Editing a nanobody against a Tenacibaculum lipocalin-like protein

The surface covered by the binder combined largely hydrophobic strands with glutamate-rich loops. It belonged to a lipocalin-like domain-containing protein from Tenacibaculum, and the binder was a 120-residue nanobody. All structures and binding outcomes here were computed, not measured.

Target sequence: MKKLVLALFLGLLTFTVKAQEVETILTSGKWFIESIQEKGEEPELASNKTDEWLVFSKDGKVEENHFGDSKTFSWTYDKSKKMIKLSGDETIFHRVIEISESKLIIELVEDLENSDDNLMITYIK

Starting nanobody: EVQLLESGGGEVQPGGSLRLSCAASGFIFSGYWMSWYRQAPGKQREWVSVIGMEGRAKYAESVKGRFTISRDNAKNTLYLQMSSLRAEDTAVYYCAKMGFSMGKIEPDYWGQGTLVTVKP

The two are predicted to dock like this:
């Protein structure tokens, strides 16, 4: 009885903390592009990191800037699939490969049924 | 304003060589992937080659080993060295700036093109 209740409580707490941490980290500041990597290749470093960035907002908007050209999309996060859904003129999926206070690695998912061979993008804060 | 201006097209015999240039302005050239496309009469525009910010190049299978893409970031210029030209290489060649939006890399600005004619 006690051990089962404790395991369920710890499971629920761990699940809640991980979901909150991802969205909290995503919305915690400006993400600058560091590199783009094709599968099986070396990463290509961005030559001017300060002019290419993303800002996720808690209101469900994300702003993307490339050298002064800004666009705004809607975003949601699916914690069970670790996917960011971006919505605008089209819908795009980014699988979160790694996220920390200073680094975000995503994979562009062209097809929800086929996730290999896509670009990986590294952002830094 | 982004501008891309191709030059170096012309007529050439089979087996000949040409060097295309694309002068770029209105953006930070070194910060973007750049590409060449071509459009033969009656055909859709097709990808020829792409070059990354650090100079890593990729080619369509039909031109691999015969064409070399390069860039000079100090001169804001993209090049295509074409060798062993064939009749099927006859096309208008376009310089393209590769945009980046939400992880997709695709052309966002085009030049007006330069005509390459390989005589039969």
């Amino acid at each position: 009885m006690k051990k089962l209740v404790l395991a369920l409580f710890l499971g629920l707490l761990t699940f809640t903390v991980k979901a909150q941490e991802v969205e909290t980290i995503l919305t915690s500041g400006k993400w600058f592009i560091e590199s783009i990597q094709e599968k099986g290749e070396e990463p290509e470093l961005a030559s001017n990191k300060t002019d290419e960035w993303l800002v996720f907002s808690k209101d469900g908007k994300v702003e993307e800037n490339h050298f002064g050209d800004s666009k705004t999309f809607s975003w949601t996060y699916d914690k069970s699939k670790k996917m960011i859904k971006l919505s605008g003129d089209e819908t795009i999926f980014h699988r979160v490969i790694e996220i920390s206070e200073s680094k975000l690695i995503i994979e562009l998912v062209e097809d929800l049924e086929n996730s290999d061979d896509n670009l990986m993008i590294t952002y830094i804060k | 304003e982004v501008q891309l201006l191709e030059s170096g097209g012309g007529e050439v015999q089979p087996g000949g060589s040409l060097r295309l240039s694309c002068a770029a302005s209105g953006f930070i050239f070194s910060g973007y992937w750049m590409s060449w496309y071509r459009q033969a009469p009656g055909k859709q525009r097709e990808w020829v080659s792409v070059i990354g910010m650090e100079g890593r190049a990729k080619y369509a299978e039909s031109v691999k080993g015969r064409f070399t893409i390069s860039r000079d970031n100090a001169k804001n210029t993209l090049y295509l060295q074409m060798s062993s030209l064939r009749a099927e290489d006859t096309a208008v060649y376009y310089c393209a700036k590769m945009g980046f939006s939400m992880g997709k890399i695709e052309p966002d600005y085009w030049g007006q093109g330069t005509l390459v004619t390989v005589k039969p």

Numbering ran sequentially along each chain, not by an antibody scheme. Each mutant was made from the best design so far, called the template.

1. Our calculations indicated that changing glutamate 54 to lysine and glycine 103 to leucine disfavored complex formation. The mutant could not be placed reliably. In the template, Gly103 lay against target His94, Leu108 and Ile121, so leucine may have lacked room, though the charge reversal could also have mattered.

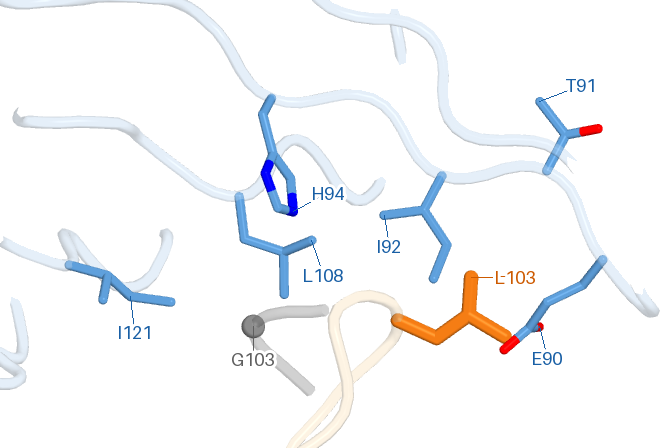
Glycine 103 (gray) to leucine (orange), overlaid on the template's pose near target His94, Leu108 and Ile121 (blue). Here and below, any dashes link polar atoms that lie close in one sampled model; the text goes by what most predictions agree on, which may be fewer bonds.

2. Predicted affinity after changing methionine 102 to phenylalanine and glycine 103 to alanine stood about level with the template's, and neither edit was kept. The ring preserved backbone hydrogen bonds to target Glu64 and His94 and reached Phe56 and Ile106, while the alanine took over contact with target Phe73. One hydrophobic arrangement apparently substituted for another.

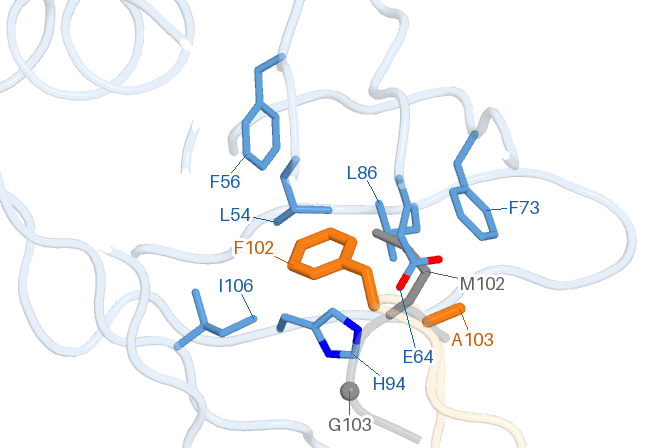
Methionine 102 to phenylalanine and glycine 103 to alanine, with target Phe56, Phe73 and His94.

3. Changing glycine 31 to alanine and glycine 103 to threonine seemed unfavorable to predicted binding. No dependable pose emerged. Branched threonine may have crowded a space that had accepted alanine, but disturbing binder Gly31, whose backbone had hydrogen-bonded to target Ser47, was another possible cause.

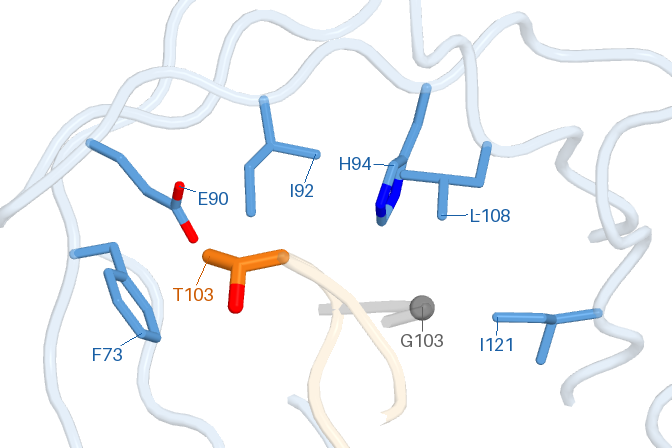
Glycine 103 to threonine, overlaid on the template's pose near target Ile92, His94 and Leu108.

4. Calculations indicated that changing arginine 56 to lysine and methionine 102 to leucine was roughly neutral toward complex formation, so the template stayed. Leucine retained methionine's contacts with target Phe73, Leu86 and Ile92. Lysine lost the salt bridge to target Glu41, a loss perhaps offset by new contacts elsewhere.

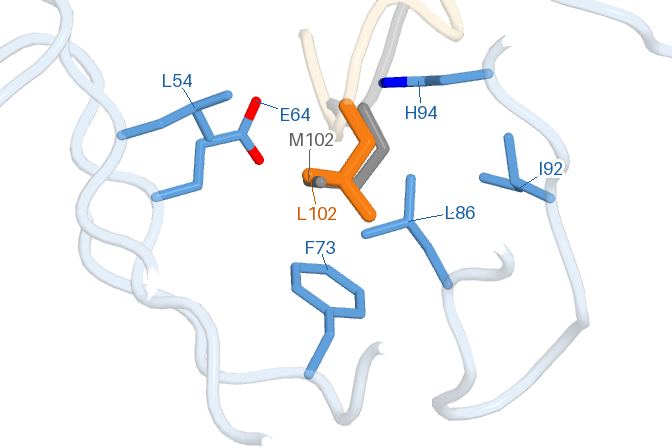
Methionine 102 to leucine, among target Phe73, Leu86 and Ile92.

5. Modelled affinity after changing phenylalanine 100 to tyrosine roughly matched the template's, and the edit was dropped. The more polar ring still rested on target His66 but lost its packing against Ile33, Ile36 and Ile121. The contacts did not explain why this cost so little.

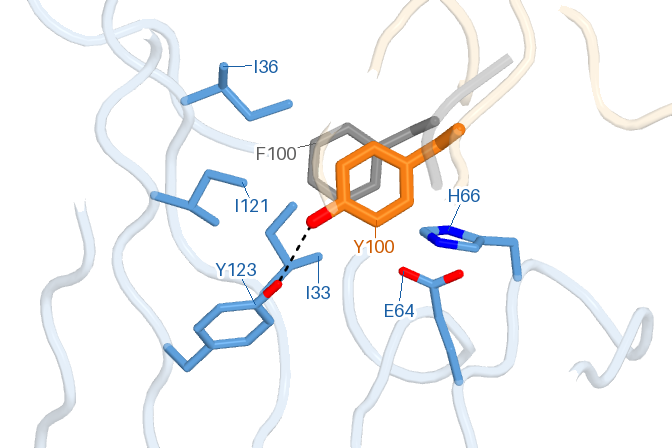
Phenylalanine 100 to tyrosine, with target Ile33, Ile36, His66 and Ile121.

6. Changing serine 30 to isoleucine appeared inconsequential for predicted binding and was not retained. Serine had only grazed target Ser47, and isoleucine found no lasting partner, suggesting that its added hydrophobic surface had nothing to bury against.

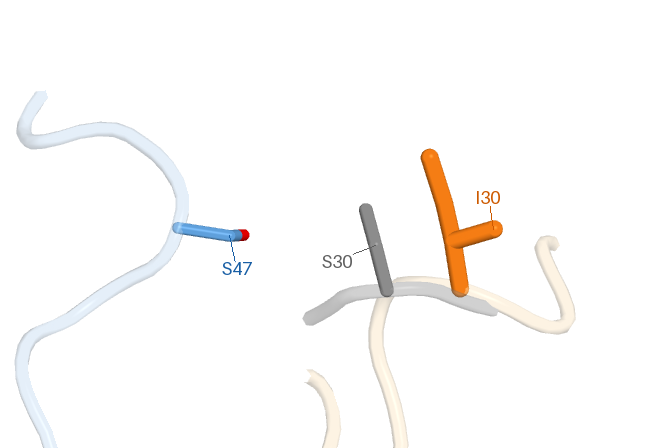
Serine 30 to isoleucine, near target Ser47.

7. By our calculations, changing tyrosine 32 to lysine and isoleucine 105 to valine disfavored complex formation. The tyrosine had leaned on target Phe67, and the isoleucine on target Ile36 and Leu119. Either edit could have weakened nonpolar packing, but the mutant's pose was too uncertain to tell.

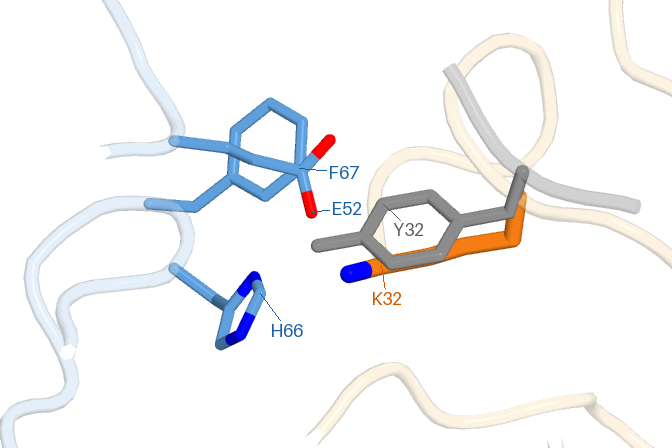
Tyrosine 32 to lysine, near target His66 and Phe67.

8. Predicted affinity after changing glycine 52 to arginine stood above the template's, and this mutant replaced it. Glycine had scarcely reached target Glu44, whereas arginine lay against it and formed a salt bridge with target Glu38. A long cationic side chain plausibly suited this acidic loop, although binder Arg56 lost its bridge to target Glu41.

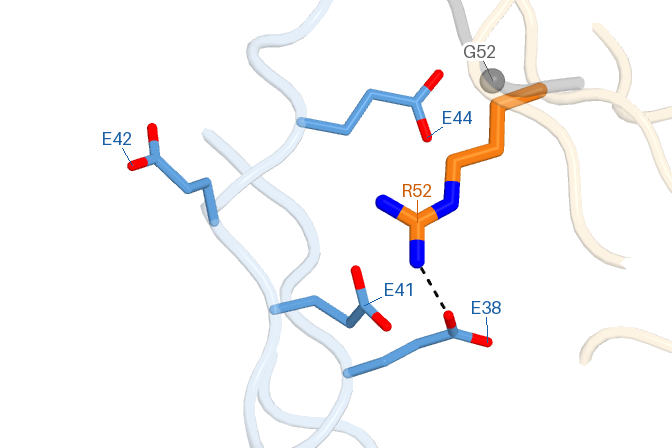
Glycine 52 to arginine, with target Glu38, Glu41 and Glu44.

9. Changing phenylalanine 100 to glutamate and methionine 102 to tyrosine seemed strongly unfavorable to modelled binding. No credible pose was found. Putting a charge where phenylalanine had met target Ile33, Ile36 and Ile121 was probably costly, as burial strips away water. The tyrosine hydroxyl may have faced a similar penalty.

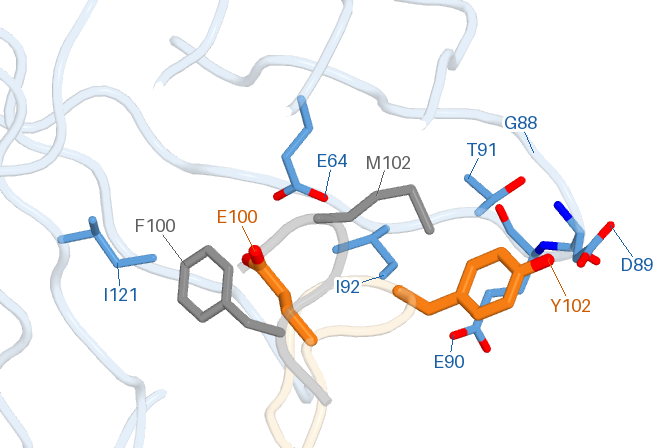
Phenylalanine 100 to glutamate and methionine 102 to tyrosine, overlaid on the template's pose near target Glu64, Ile92 and Ile121.

10. Calculations indicated that changing glycine 31 to arginine and tyrosine 32 to tryptophan disfavored complex formation. Arginine gained packing against target Phe67, but tryptophan lost tyrosine's light contacts with target His66, Phe67 and Asp69. The pair may have been too bulky for this patch.

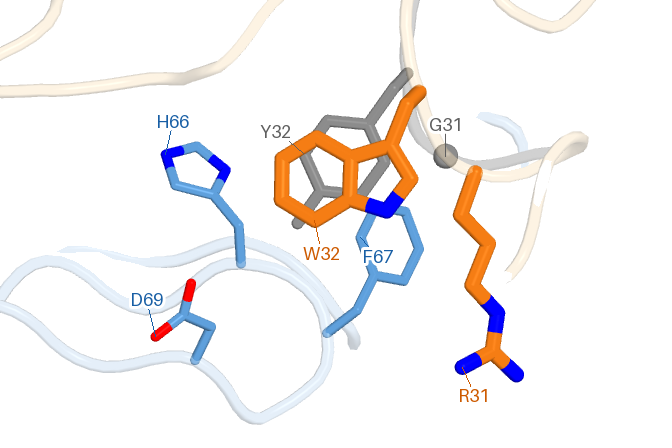
Glycine 31 to arginine and tyrosine 32 to tryptophan, with target His66, Phe67 and Asp69.

11. Computed affinity after changing arginine 52 to asparagine and serine 101 to aspartate rose above the template's, and both edits were carried forward. Asparagine gave up the bridge to target Glu38 but hydrogen-bonded to Glu44, while binder Arg56 regained its bridge to target Glu41. Where serine had made only glancing contact, aspartate formed a salt bridge with target Lys71. Together these gains apparently outweighed its closeness to the target's acidic Glu64 and Glu90.

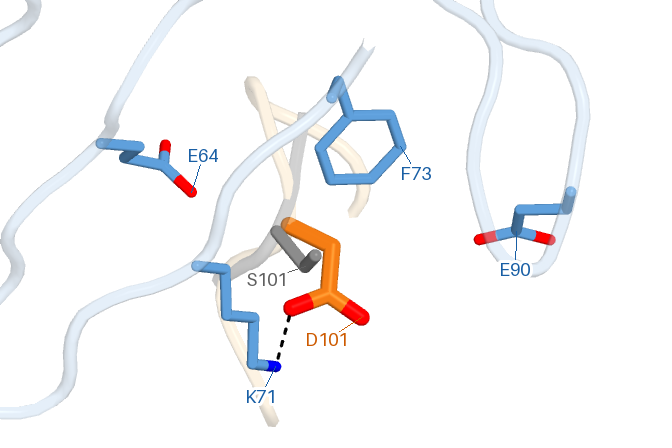
Serine 101 to aspartate, with target Glu64, Lys71 and Glu90.

12. Changing isoleucine 28 to threonine and glutamate 54 to leucine appeared favorable to predicted binding, and both edits entered the template. Threonine maintained contact with target Phe67. Leucine stayed against target Glu44 but lost glutamate's hydrogen bond to the backbone of target Leu45. Removing a negative charge beside the acidic loop may have helped, as may the renewed packing of binder Tyr32 against target Phe67.

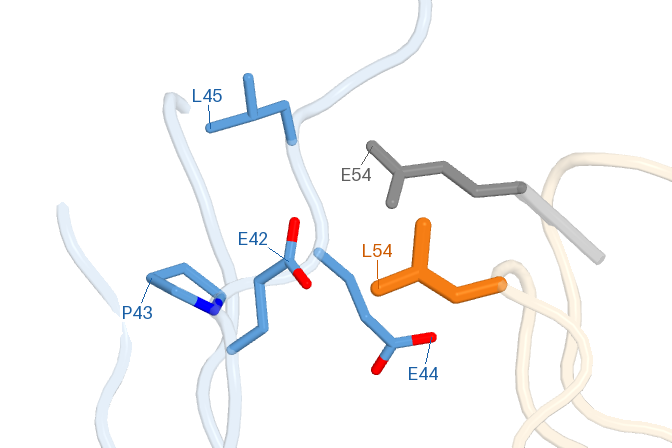
Glutamate 54 to leucine, beside target Glu44 and Leu45.

13. Our calculations indicated that changing tyrosine 32 to aspartate and isoleucine 105 to valine strongly disfavored complex formation. The mutant had no trustworthy pose. Tyrosine had rested on target Phe67, while isoleucine only brushed target Leu119, so replacing the ring with a charge was the likelier cause, though it was not tested alone.

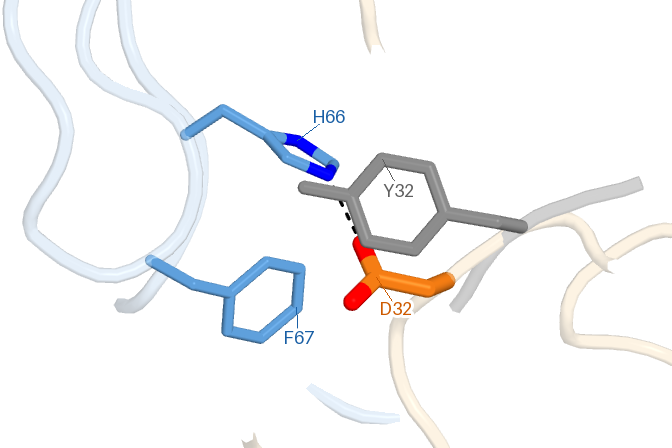
Tyrosine 32 to aspartate, near target His66 and Phe67.

14. Expected affinity after changing arginine 56 to lysine and methionine 102 to leucine fell below the template's. Lysine kept arginine's bridge to target Glu41 but not to Glu38, and leucine lacked methionine's packing against target Leu54 and His94. The same pair had been neutral in mutant 4, suggesting that its cost depended on contacts the template had since acquired.

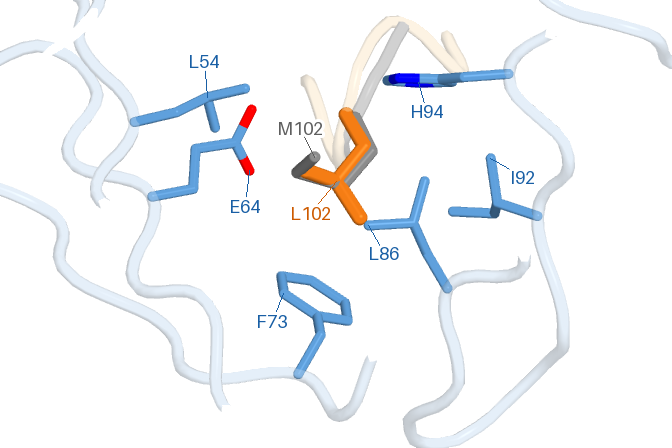
Methionine 102 to leucine, with target Leu54, Phe73 and His94.

15. Changing lysine 104 to phenylalanine seemed unfavorable to computed binding. The ring preserved contact with target Ile92 but lost the packing and salt bridge with target Glu90. This isolated edit suggested that the positive charge was worth more here than extra hydrophobic surface.

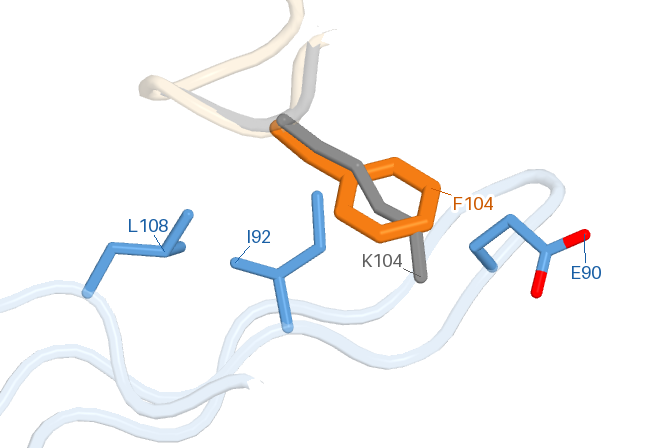
Lysine 104 to phenylalanine, with target Glu90, Ile92 and Leu108.

16. By our calculations, changing leucine 54 to glycine and aspartate 101 to serine strongly disfavored complex formation. Glycine hardly reached target Glu44, and serine could not form the salt bridge with target Lys71. Binder Met102 also lost packing against target Leu54, Glu64 and His94. Any of these losses could have contributed.

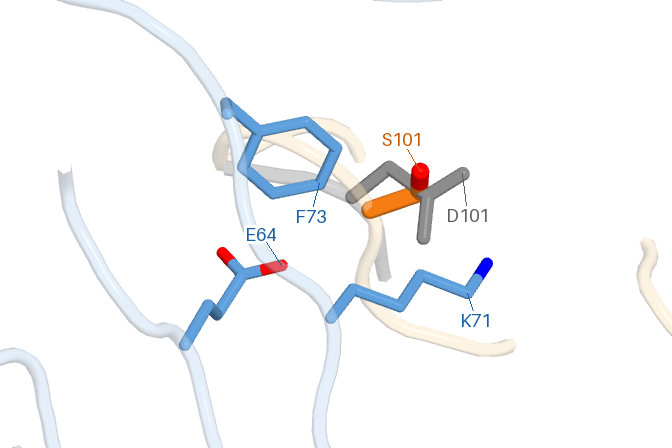
Aspartate 101 to serine, with target Glu64, Lys71 and Phe73.

The best design overall was mutant 12, which carried isoleucine 28 to threonine, glycine 52 to asparagine, glutamate 54 to leucine and serine 101 to aspartate. It was predicted to bind far better than the starting nanobody, with moderate confidence in its modelled interface.

Final nanobody: EVQLLESGGGEVQPGGSLRLSCAASGFTFSGYWMSWYRQAPGKQREWVSVINMLGRAKYAESVKGRFTISRDNAKNTLYLQMSSLRAEDTAVYYCAKMGFDMGKIEPDYWGQGTLVTVKP

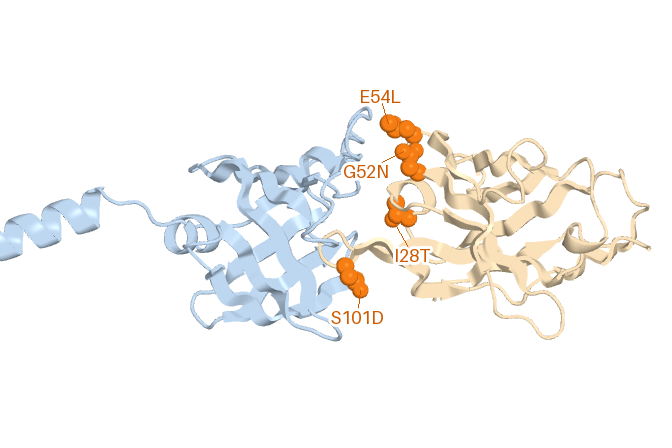
The final complex, with the target pale blue, the binder pale orange and side chains that differed from the start as orange spheres.

Over the target's strands, the predictions favored hydrophobic side chains from the binder's CDR3 loop, chiefly Phe100 and Met102. Tyrosine was tolerated at 100, as were phenylalanine and leucine at 102 in paired edits of the starting design, although the leucine pair later fared worse. Around this core they favored complementary charges, with binder Asp101 facing target Lys71 and binder Lys104 facing target Glu90.

Along the target's acidic loop, the favored design set binder Arg56 and Lys58 by target Glu38, with the arginine also reaching Glu41, and covered target Glu44 with the binder's uncharged Trp33, Asn52, Met53 and Leu54. Binder Thr28 and Tyr32 met target Phe67.

The predictions argued against trading binder Lys104 for a nonpolar ring. Less certainly, because the edits came in pairs, they also argued against replacing Tyr32, putting an acid at 100, placing anything larger than alanine at 103, or cutting back the side chains at binder positions 54 and 101.